Side-chain replacements in a minibinder against a Biomphalaria kinase domain

The target is a protein kinase domain-containing protein from the snail Biomphalaria, and the sequence used may be just one domain of it. The site combines a hydrophobic surface, formed by strands and a helix, with polar, charged and aromatic residues along its edges.

Target sequence: MASNQDSVFDQVIHTDVFTEFHLTEGPVLGTGTYGKVLLATSNEYPNAKMAVKMFYMHGPEAGEKGKKRNEEATKMFIKETKLMKRLKHANIMPLLSAVQTPSTLALFLPLCGRGNLRESIKHLTLDQQNKYIKQLCQAIKYLHQKYIVHCDIKLSNILLDDDSNLILSDFGLSRALPNPNVEIFQYFGTLLYRAPETYSDERVNPFKVDMYAYGITCWSILLKRRPARVNFVDIINADLNVPFVYKRMVTSLLVRDPVYRPTANKVLEMIEQM

Starting minibinder, 63 residues: MVKISFFLNGEEYSEDELKKKVSSSGLYIQSLLLKNQAKQHIPNKEDKEFIGPDGLSVKVSFS

Predicted starting complex, target first:
Amino acid sequence: MASNQDSVFDQVIHTDVFTEFHLTEGPVLGTGTYGKVLLATSNEYPNAKMAVKMFYMHGPEAGEKGKKRNEEATKMFIKETKLMKRLKHANIMPLLSAVQTPSTLALFLPLCGRGNLRESIKHLTLDQQNKYIKQLCQAIKYLHQKYIVHCDIKLSNILLDDDSNLILSDFGLSRALPNPNVEIFQYFGTLLYRAPETYSDERVNPFKVDMYAYGITCWSILLKRRPARVNFVDIINADLNVPFVYKRMVTSLLVRDPVYRPTANKVLEMIEQM
Amino acid sequence: MVKISFFLNGEEYSEDELKKKVSSSGLYIQSLLLKNQAKQHIPNKEDKEFIGPDGLSVKVSFS
Repeated sequence: MASNQDSVFDQVIHTDVFTEFHLTEGPVLGTGTYGKVLLATSNEYPNAKMAVKMFYMHGPEAGEKGKKRNEEATKMFIKETKLMKRLKHANIMPLLSAVQTPSTLALFLPLCGRGNLRESIKHLTLDQQNKYIKQLCQAIKYLHQKYIVHCDIKLSNILLDDDSNLILSDFGLSRALPNPNVEIFQYFGTLLYRAPETYSDERVNPFKVDMYAYGITCWSILLKRRPARVNFVDIINADLNVPFVYKRMVTSLLVRDPVYRPTANKVLEMIEQM
Repeated sequence: MVKISFFLNGEEYSEDELKKKVSSSGLYIQSLLLKNQAKQHIPNKEDKEFIGPDGLSVKVSFS
């Protein structure tokens, strides 16, 4: 049983997580490069459900290639785990525990019973639109105040808990930076949410890139539709029902020059004056 | 002799009593994880308390 940094694991066990914790394995909730997220149901607590993000380790039969992939997966797991352990906010996915088994690395997460925002986007009420725009901005402000950038803000990474509160999730691309002025090469993220400056071969301010993706997400929430290859600014400004303050907010977030994009704190000030 | 004890806000509960209190509160995941930490500590043969969130804790004790 190999331990890289050992300090990230809350428990090291000698069986699989389902056997050890008396859980029934449920359906796959999502997939990634090194593993998947599974629903798990407690056999001991009625109606108790949770999510388990699993990173699978290759055995010795996979040779040197399997060993290198295990090292890469372990590095990614440790990075994500260390970052998540620093986060405590009502609108950010909490890490409940990190567990090592002989064949897996596992993150225990609460189950967000109302799924992701991408699937519910067409059915939002006015109150939900206002609530989610504010809650997402509060989550981003919290991250940026800790010099953390999410780097993949989008509808499918935004979950809804059983009380219809917004939960920002999936920190696999996230970075902790030494200061708020650091610029990086950022060729990753999701196409329709990527800020225009990320398509050059130049370093960018990742905090401003997060704010652009927040702008696209707000556009989607306000129009109750998924993003597409359209002129976002023209469409929202032509809409008859979106309040002017929100049109101004989204327009400012989607400017091409990142210098003129507002911070999360400034956006919250705009929202709270409504 | 080994005993695993469960506490919520400083008050002791049996495992069955705690299951009733946490099953609807969202602390069930934490109680499962703390119980397992306590069980993993048994070979050390020394008393120890494992502190969880929201007033939840689990103690292994020897007599």

The binder engages mainly through its second helix. From there, I29 lies against target M50 and L96, L33 against target F21, L96, S97 and F108, and Y28 against target loop residues Y45 and A48. Farther along, binder N36 and Q40 form hydrogen bonds to the target strand carrying Q11 and V12. All structures and binding changes reflect a model's assessment of each variant's interface, and none is measured. Each variant is compared with its parent, the best design up to that point.

1. S23K, in the loop between the binder's helices, raises predicted affinity greatly. The serine has no stable contact with the target, whereas the lysine rests against target Y45, probably because its long aliphatic stem can reach the ring. Binder I29 also gains target L23, and binder P53 gains target L96, although binder L33 leaves target S97. This variant becomes the parent.

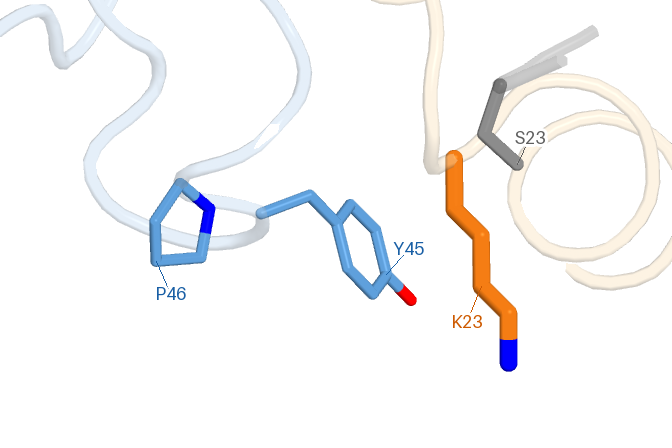
S23K beside target Y45 and P46, with the old side chain gray, the new one orange and target residues blue. Only one of the repeated predictions is pictured each time, with dashes for its possible hydrogen bonds; only those that persist from model to model count as bonds in the text.

2. K23L together with Q37L, in the second helix, is strongly disfavored by the calculation. Binder L23 still meets target Y45 and adds A48, while binder L37 keeps target Q11 but loses D10. The binder shifts, and its I29 separates from target L23 and A48. Making both positions more hydrophobic does not help, though the cost cannot be assigned to either alone.

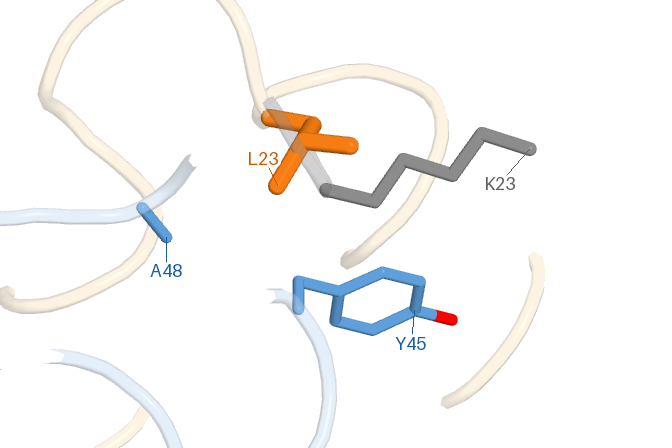
The K23L replacement with target Y45 and A48.

3. With S25M, in the binder's loop, predicted affinity falls sharply. The serine only grazes target N47, A48 and K49, and the methionine variant cannot be placed reliably on the target. One possible reason is that a long side chain has too little room here.

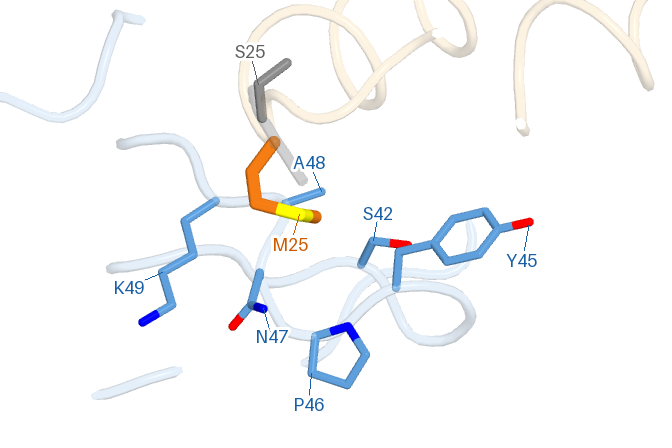
S25M laid onto the parent's pose, near target N47, A48 and K49.

4. S24N, in the same loop, is favored by the calculation. Where the serine merely brushes target N47 and A48, the asparagine lies against N47 and forms a hydrogen bond with it. The amide's extra reach appears to outweigh the loss of packing between binder Q37 and target Q11. The parent now carries S23K and S24N.

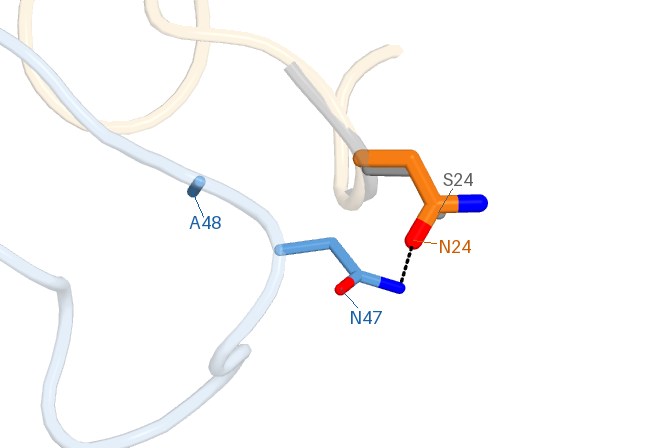
The S24N replacement with target N47 and A48.

5. Predicted affinity is much lower with Q40H, late in the second helix. The glutamine's hydrogen bond to the backbone of target V12 gives way to one between histidine and target E20. The binder moves, its K23 and N24 lose target Y45 and N47, and its E15 approaches the like-charged target E44. The new bond seems a poor exchange for the original placement.

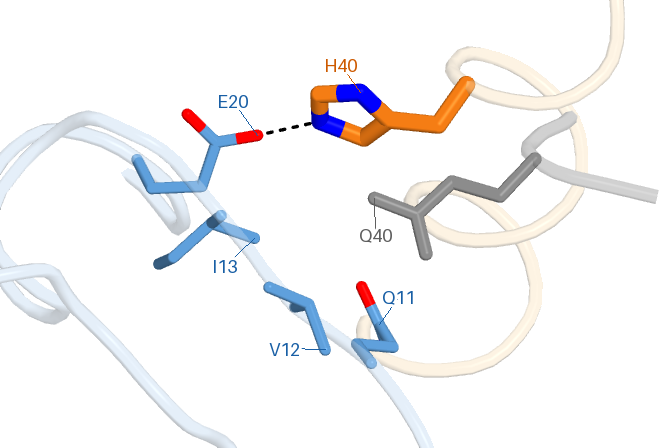
Q40H among target Q11, V12, I13 and E20.

6. Y28K, early in the second helix, causes a large fall in predicted affinity. The tyrosine spans target S42, E44, Y45 and A48 and hydrogen-bonds to E44, while the lysine retains only Y45 and A48. Despite its charge, it forms no salt bridge with target E44. The binder again shifts and its loop loses target Y45 and N47, suggesting that a flexible chain cannot stand in for the broad ring.

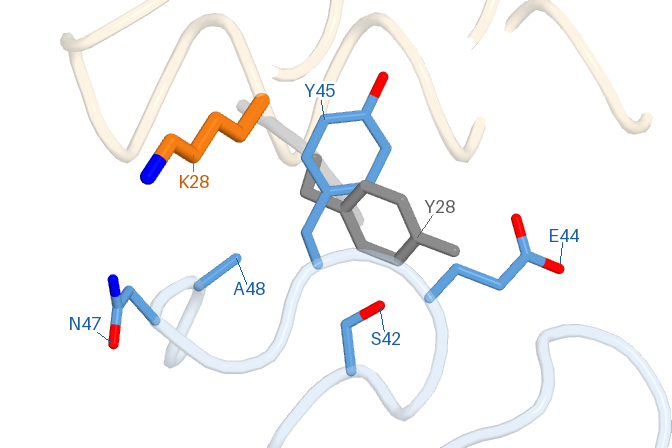
Y28K with target S42, E44, Y45 and A48.

7. The calculation strongly disfavors S25Q. Unlike the lightly engaged serine, the glutamine hydrogen-bonds to the backbone of target K49 and L111 and lies against target P110 and L111. These gains come in an altered pose, however, in which binder K23 and N24 lose their partners. As with methionine, a longer side chain seems incompatible with the parent's loop placement.

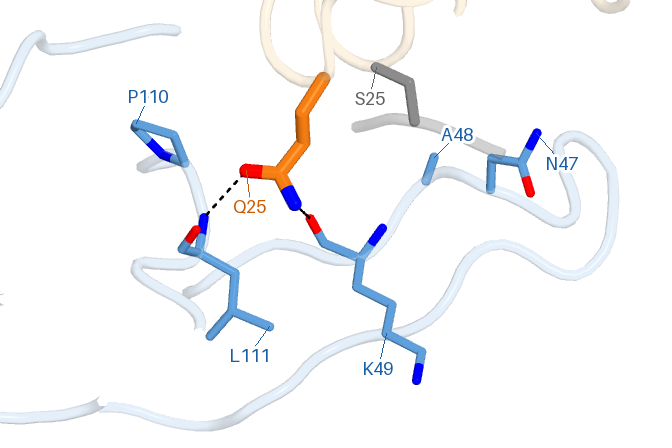
S25Q with target K49, P110 and L111.

8. Combining Y28N and L33M in the second helix gives far lower predicted affinity. In the parent, the tyrosine covers the target loop around Y45 and the leucine sits against target F21 and F108. The variant has no dependable bound structure, so its contacts cannot be read. Loss of the ring is a plausible contributor, but the two replacements are not separated.

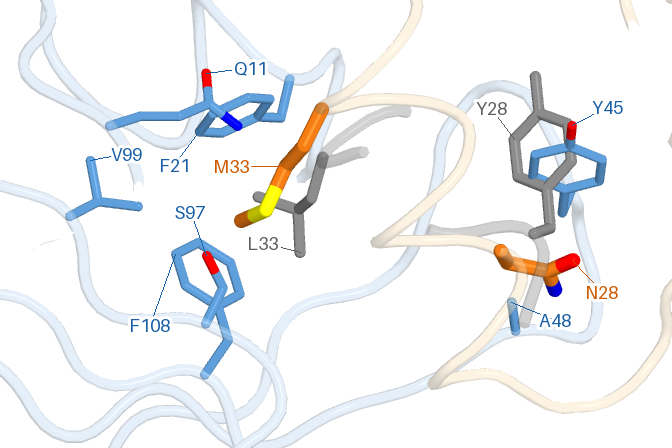
Y28N and L33M with target F21, Y45, A48 and F108.

9. S25Q paired with G26D, at the start of the second helix, lowers predicted affinity greatly. The glutamine meets target A48 and bonds to the backbone of target K49. The aspartate reaches target P110, whereas the glycine only skims target K49 and M50. Binder K35 gains a salt bridge to target E44, but the pose changes and binder K23 and N24 disengage. Since S25Q is already costly alone, all that follows for G26D is that it provides no rescue.

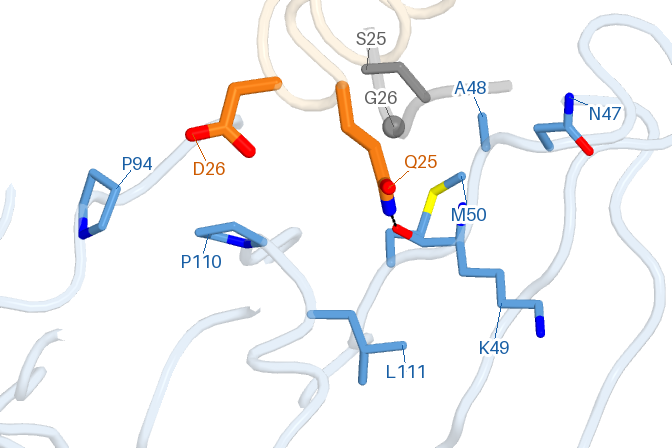
S25Q and G26D near target A48, K49, M50 and P110.

10. Predicted affinity drops steeply with I29D, in the second helix. The isoleucine nestles among target L23, A48, K49 and M50, and no reliable pose emerges with aspartate. The likely penalty is that of burying a carboxylate against a largely nonpolar patch while giving up hydrophobic packing.

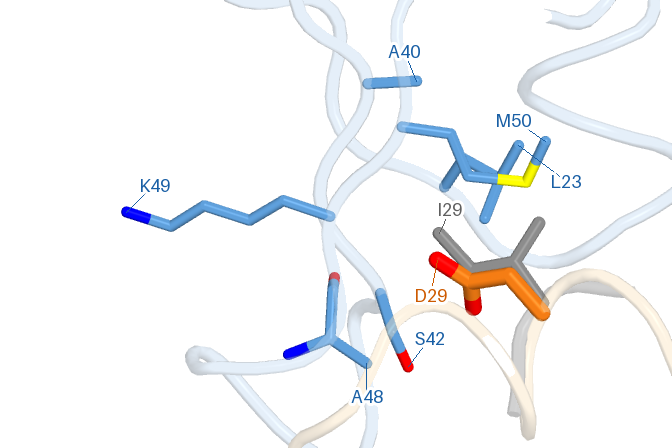
I29D laid onto the parent's pose, among target L23, A48, K49 and M50.

11. K19R, in the first helix, combined with Y28E is heavily disfavored. The arginine settles against target Y45, which the lysine scarcely reaches, but the glutamate keeps only Y45 of the tyrosine's target partners. The binder is displaced, with its loop detached from target Y45 and N47 and its E15 near target E44. The resemblance to Y28K points to the missing tyrosine, although a cost from K19R cannot be excluded.

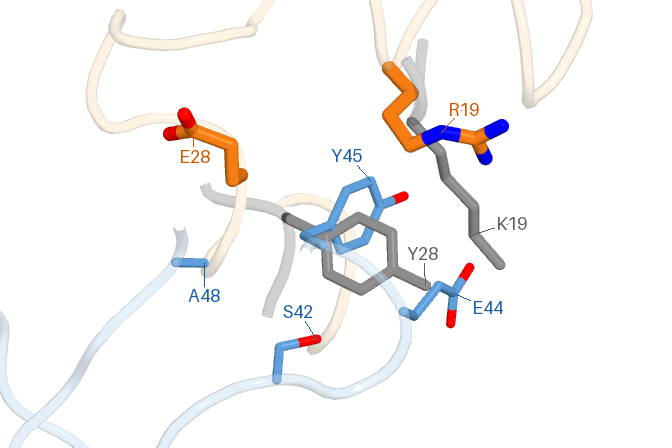
K19R and Y28E with target S42, E44, Y45 and A48.

12. With S25A in the loop and Q30A in the second helix, predicted affinity is far lower. The parent's serine has only glancing contacts and its glutamine rests on target L96, while the variant's position on the target is uncertain. Shortening binder residue 30 may remove useful packing, or the serine hydroxyl may support the loop. Small size alone therefore cannot be assumed sufficient at binder position 25.

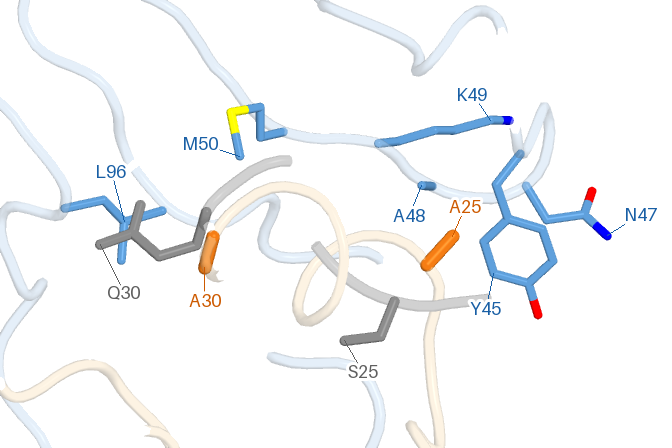
S25A and Q30A with target N47, A48, K49 and L96.

13. Q40A brings a large drop in predicted affinity. Alanine cannot make the side-chain hydrogen bond to the backbone of target V12 and finds no lasting contact, and binder Q37 also loses target D10. Taken with Q40H, this suggests that the glutamine's bond anchors this end of the helix.

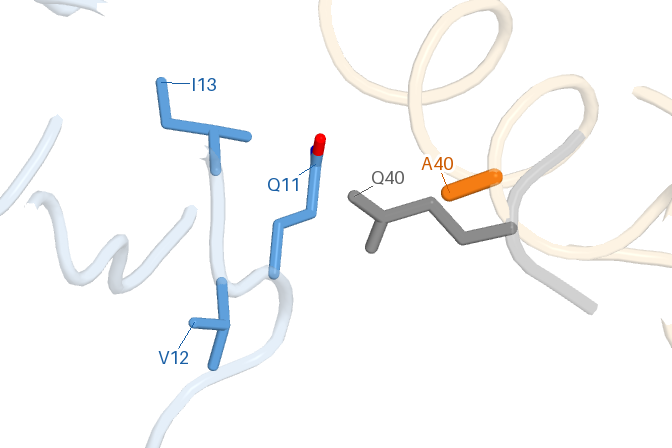
Q40A beside target Q11, V12 and I13.

14. Y28F with I29L is strongly disfavored by the calculation. Phenylalanine keeps target Y45 and A48 but loses S42 and E44, including the hydrogen bond to the latter. Leucine keeps target A48, K49 and M50 but no longer reaches target L23. Binder N24 also loses its bond to target N47. The tyrosine hydroxyl, the isoleucine's branching or both may matter beyond simple hydrophobicity.

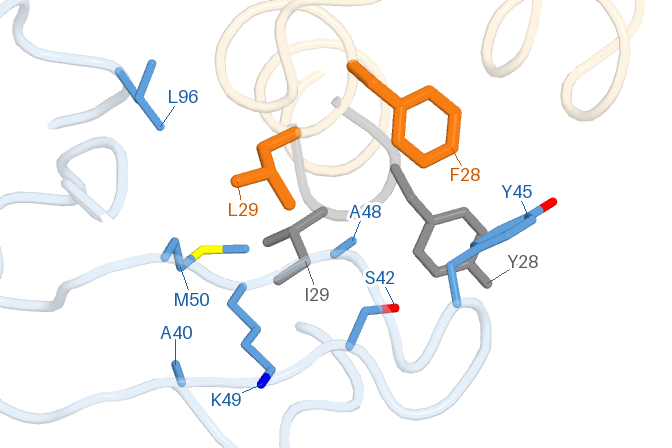
Y28F and I29L with target S42, Y45, A48, K49 and M50.

15. Predicted affinity rises with Q30L and P53I, the latter in the binder's second strand. Both new side chains keep their predecessors' contact with target L96, and the isoleucine extends to target P94. Binder L33 and Q37 also regain packing against target S97 and Q11, respectively. Aliphatic side chains plausibly suit this nonpolar patch, though the credit belongs to the pair. Both join S23K and S24N in the parent.

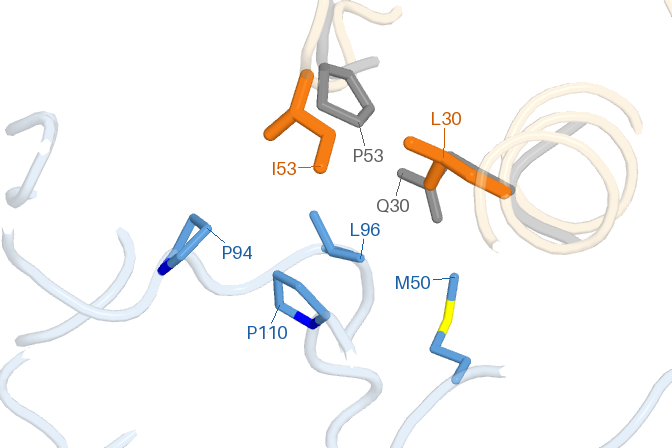
Q30L and P53I with target M50, P94, L96 and P110.

16. L33F with I53V lowers predicted affinity. Phenylalanine preserves the leucine's contacts and adds target M50, while valine still meets target P94 and L96. Farther along the helix, however, binder Q37 loses target Q11 and binder Q40 loses its bond to target V12. The larger ring may disturb that end of the helix, but its effect is not isolated from that of I53V.

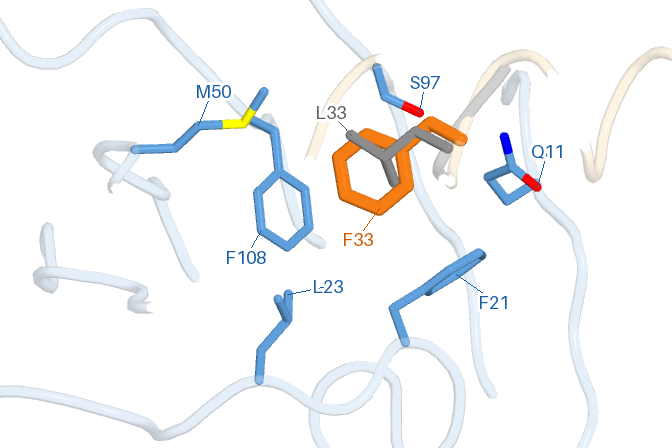
L33F among target Q11, F21, M50, S97 and F108.

17. D16E, in the first helix, leaves predicted affinity essentially unchanged. Neither acidic side chain makes a persistent contact with the target, which probably explains the indifference. Binder L33 picks up target M50 without evident benefit, and the parent is retained.

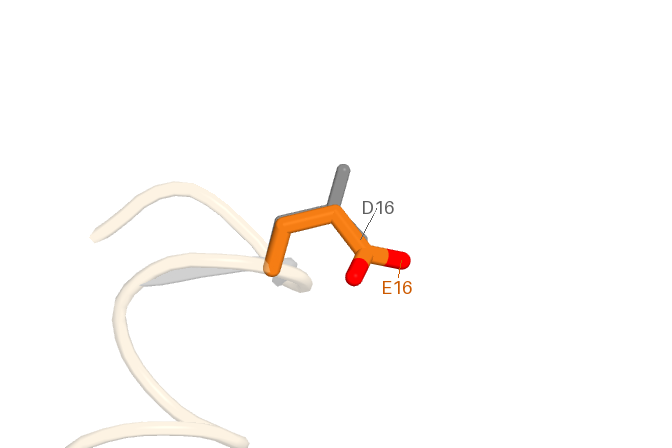
The D16E replacement, with no target residue near enough to be drawn.

The best design overall is variant 15, carrying S23K, S24N, Q30L and P53I. Its predicted affinity is far higher than that of the starting design, and its interface is modelled with confidence.

Final sequence: MVKISFFLNGEEYSEDELKKKVKNSGLYILSLLLKNQAKQHIPNKEDKEFIGIDGLSVKVSFS

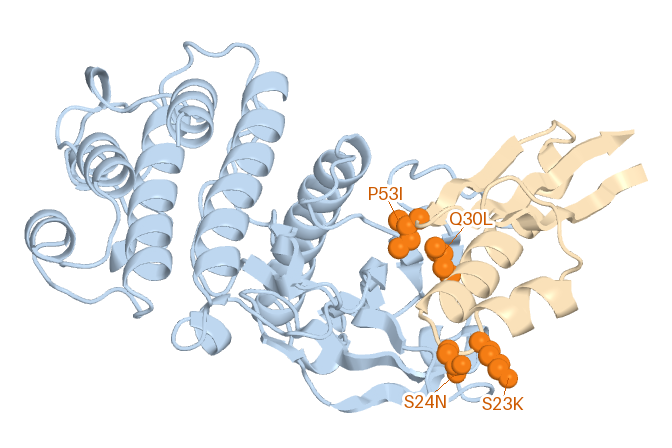
The final complex, with the target pale blue, the binder pale orange and side chains that differ from the start as orange spheres.

Against this target, the predictions favor a helix with a closely fitted hydrophobic face and polar anchors toward its ends. Binder Y28 covers the target loop around Y45, binder I29 fits against target L23 and M50, binder L32 and L33 meet target F21, and L33 also reaches target F108. Leucine at binder position 30 and isoleucine at 53, taken together, extend this face over target L96 and P94. At one end, binder N36 and Q37 engage target Q11, and glutamine is preferred at binder position 40, where it bonds to the backbone of target V12. At the other, the favored binder loop has lysine at 23 against target Y45, asparagine at 24 bonded to target N47, and serine at 25.

The predictions disfavor long side chains at binder position 25, charged residues in place of Y28 or I29, the paired exchange of those two for phenylalanine and leucine, and loss of the amide at 40. New contacts, even hydrogen bonds or a salt bridge, bring no predicted advantage in this series when they come with a shift that draws the binder's loop away from target Y45 and N47.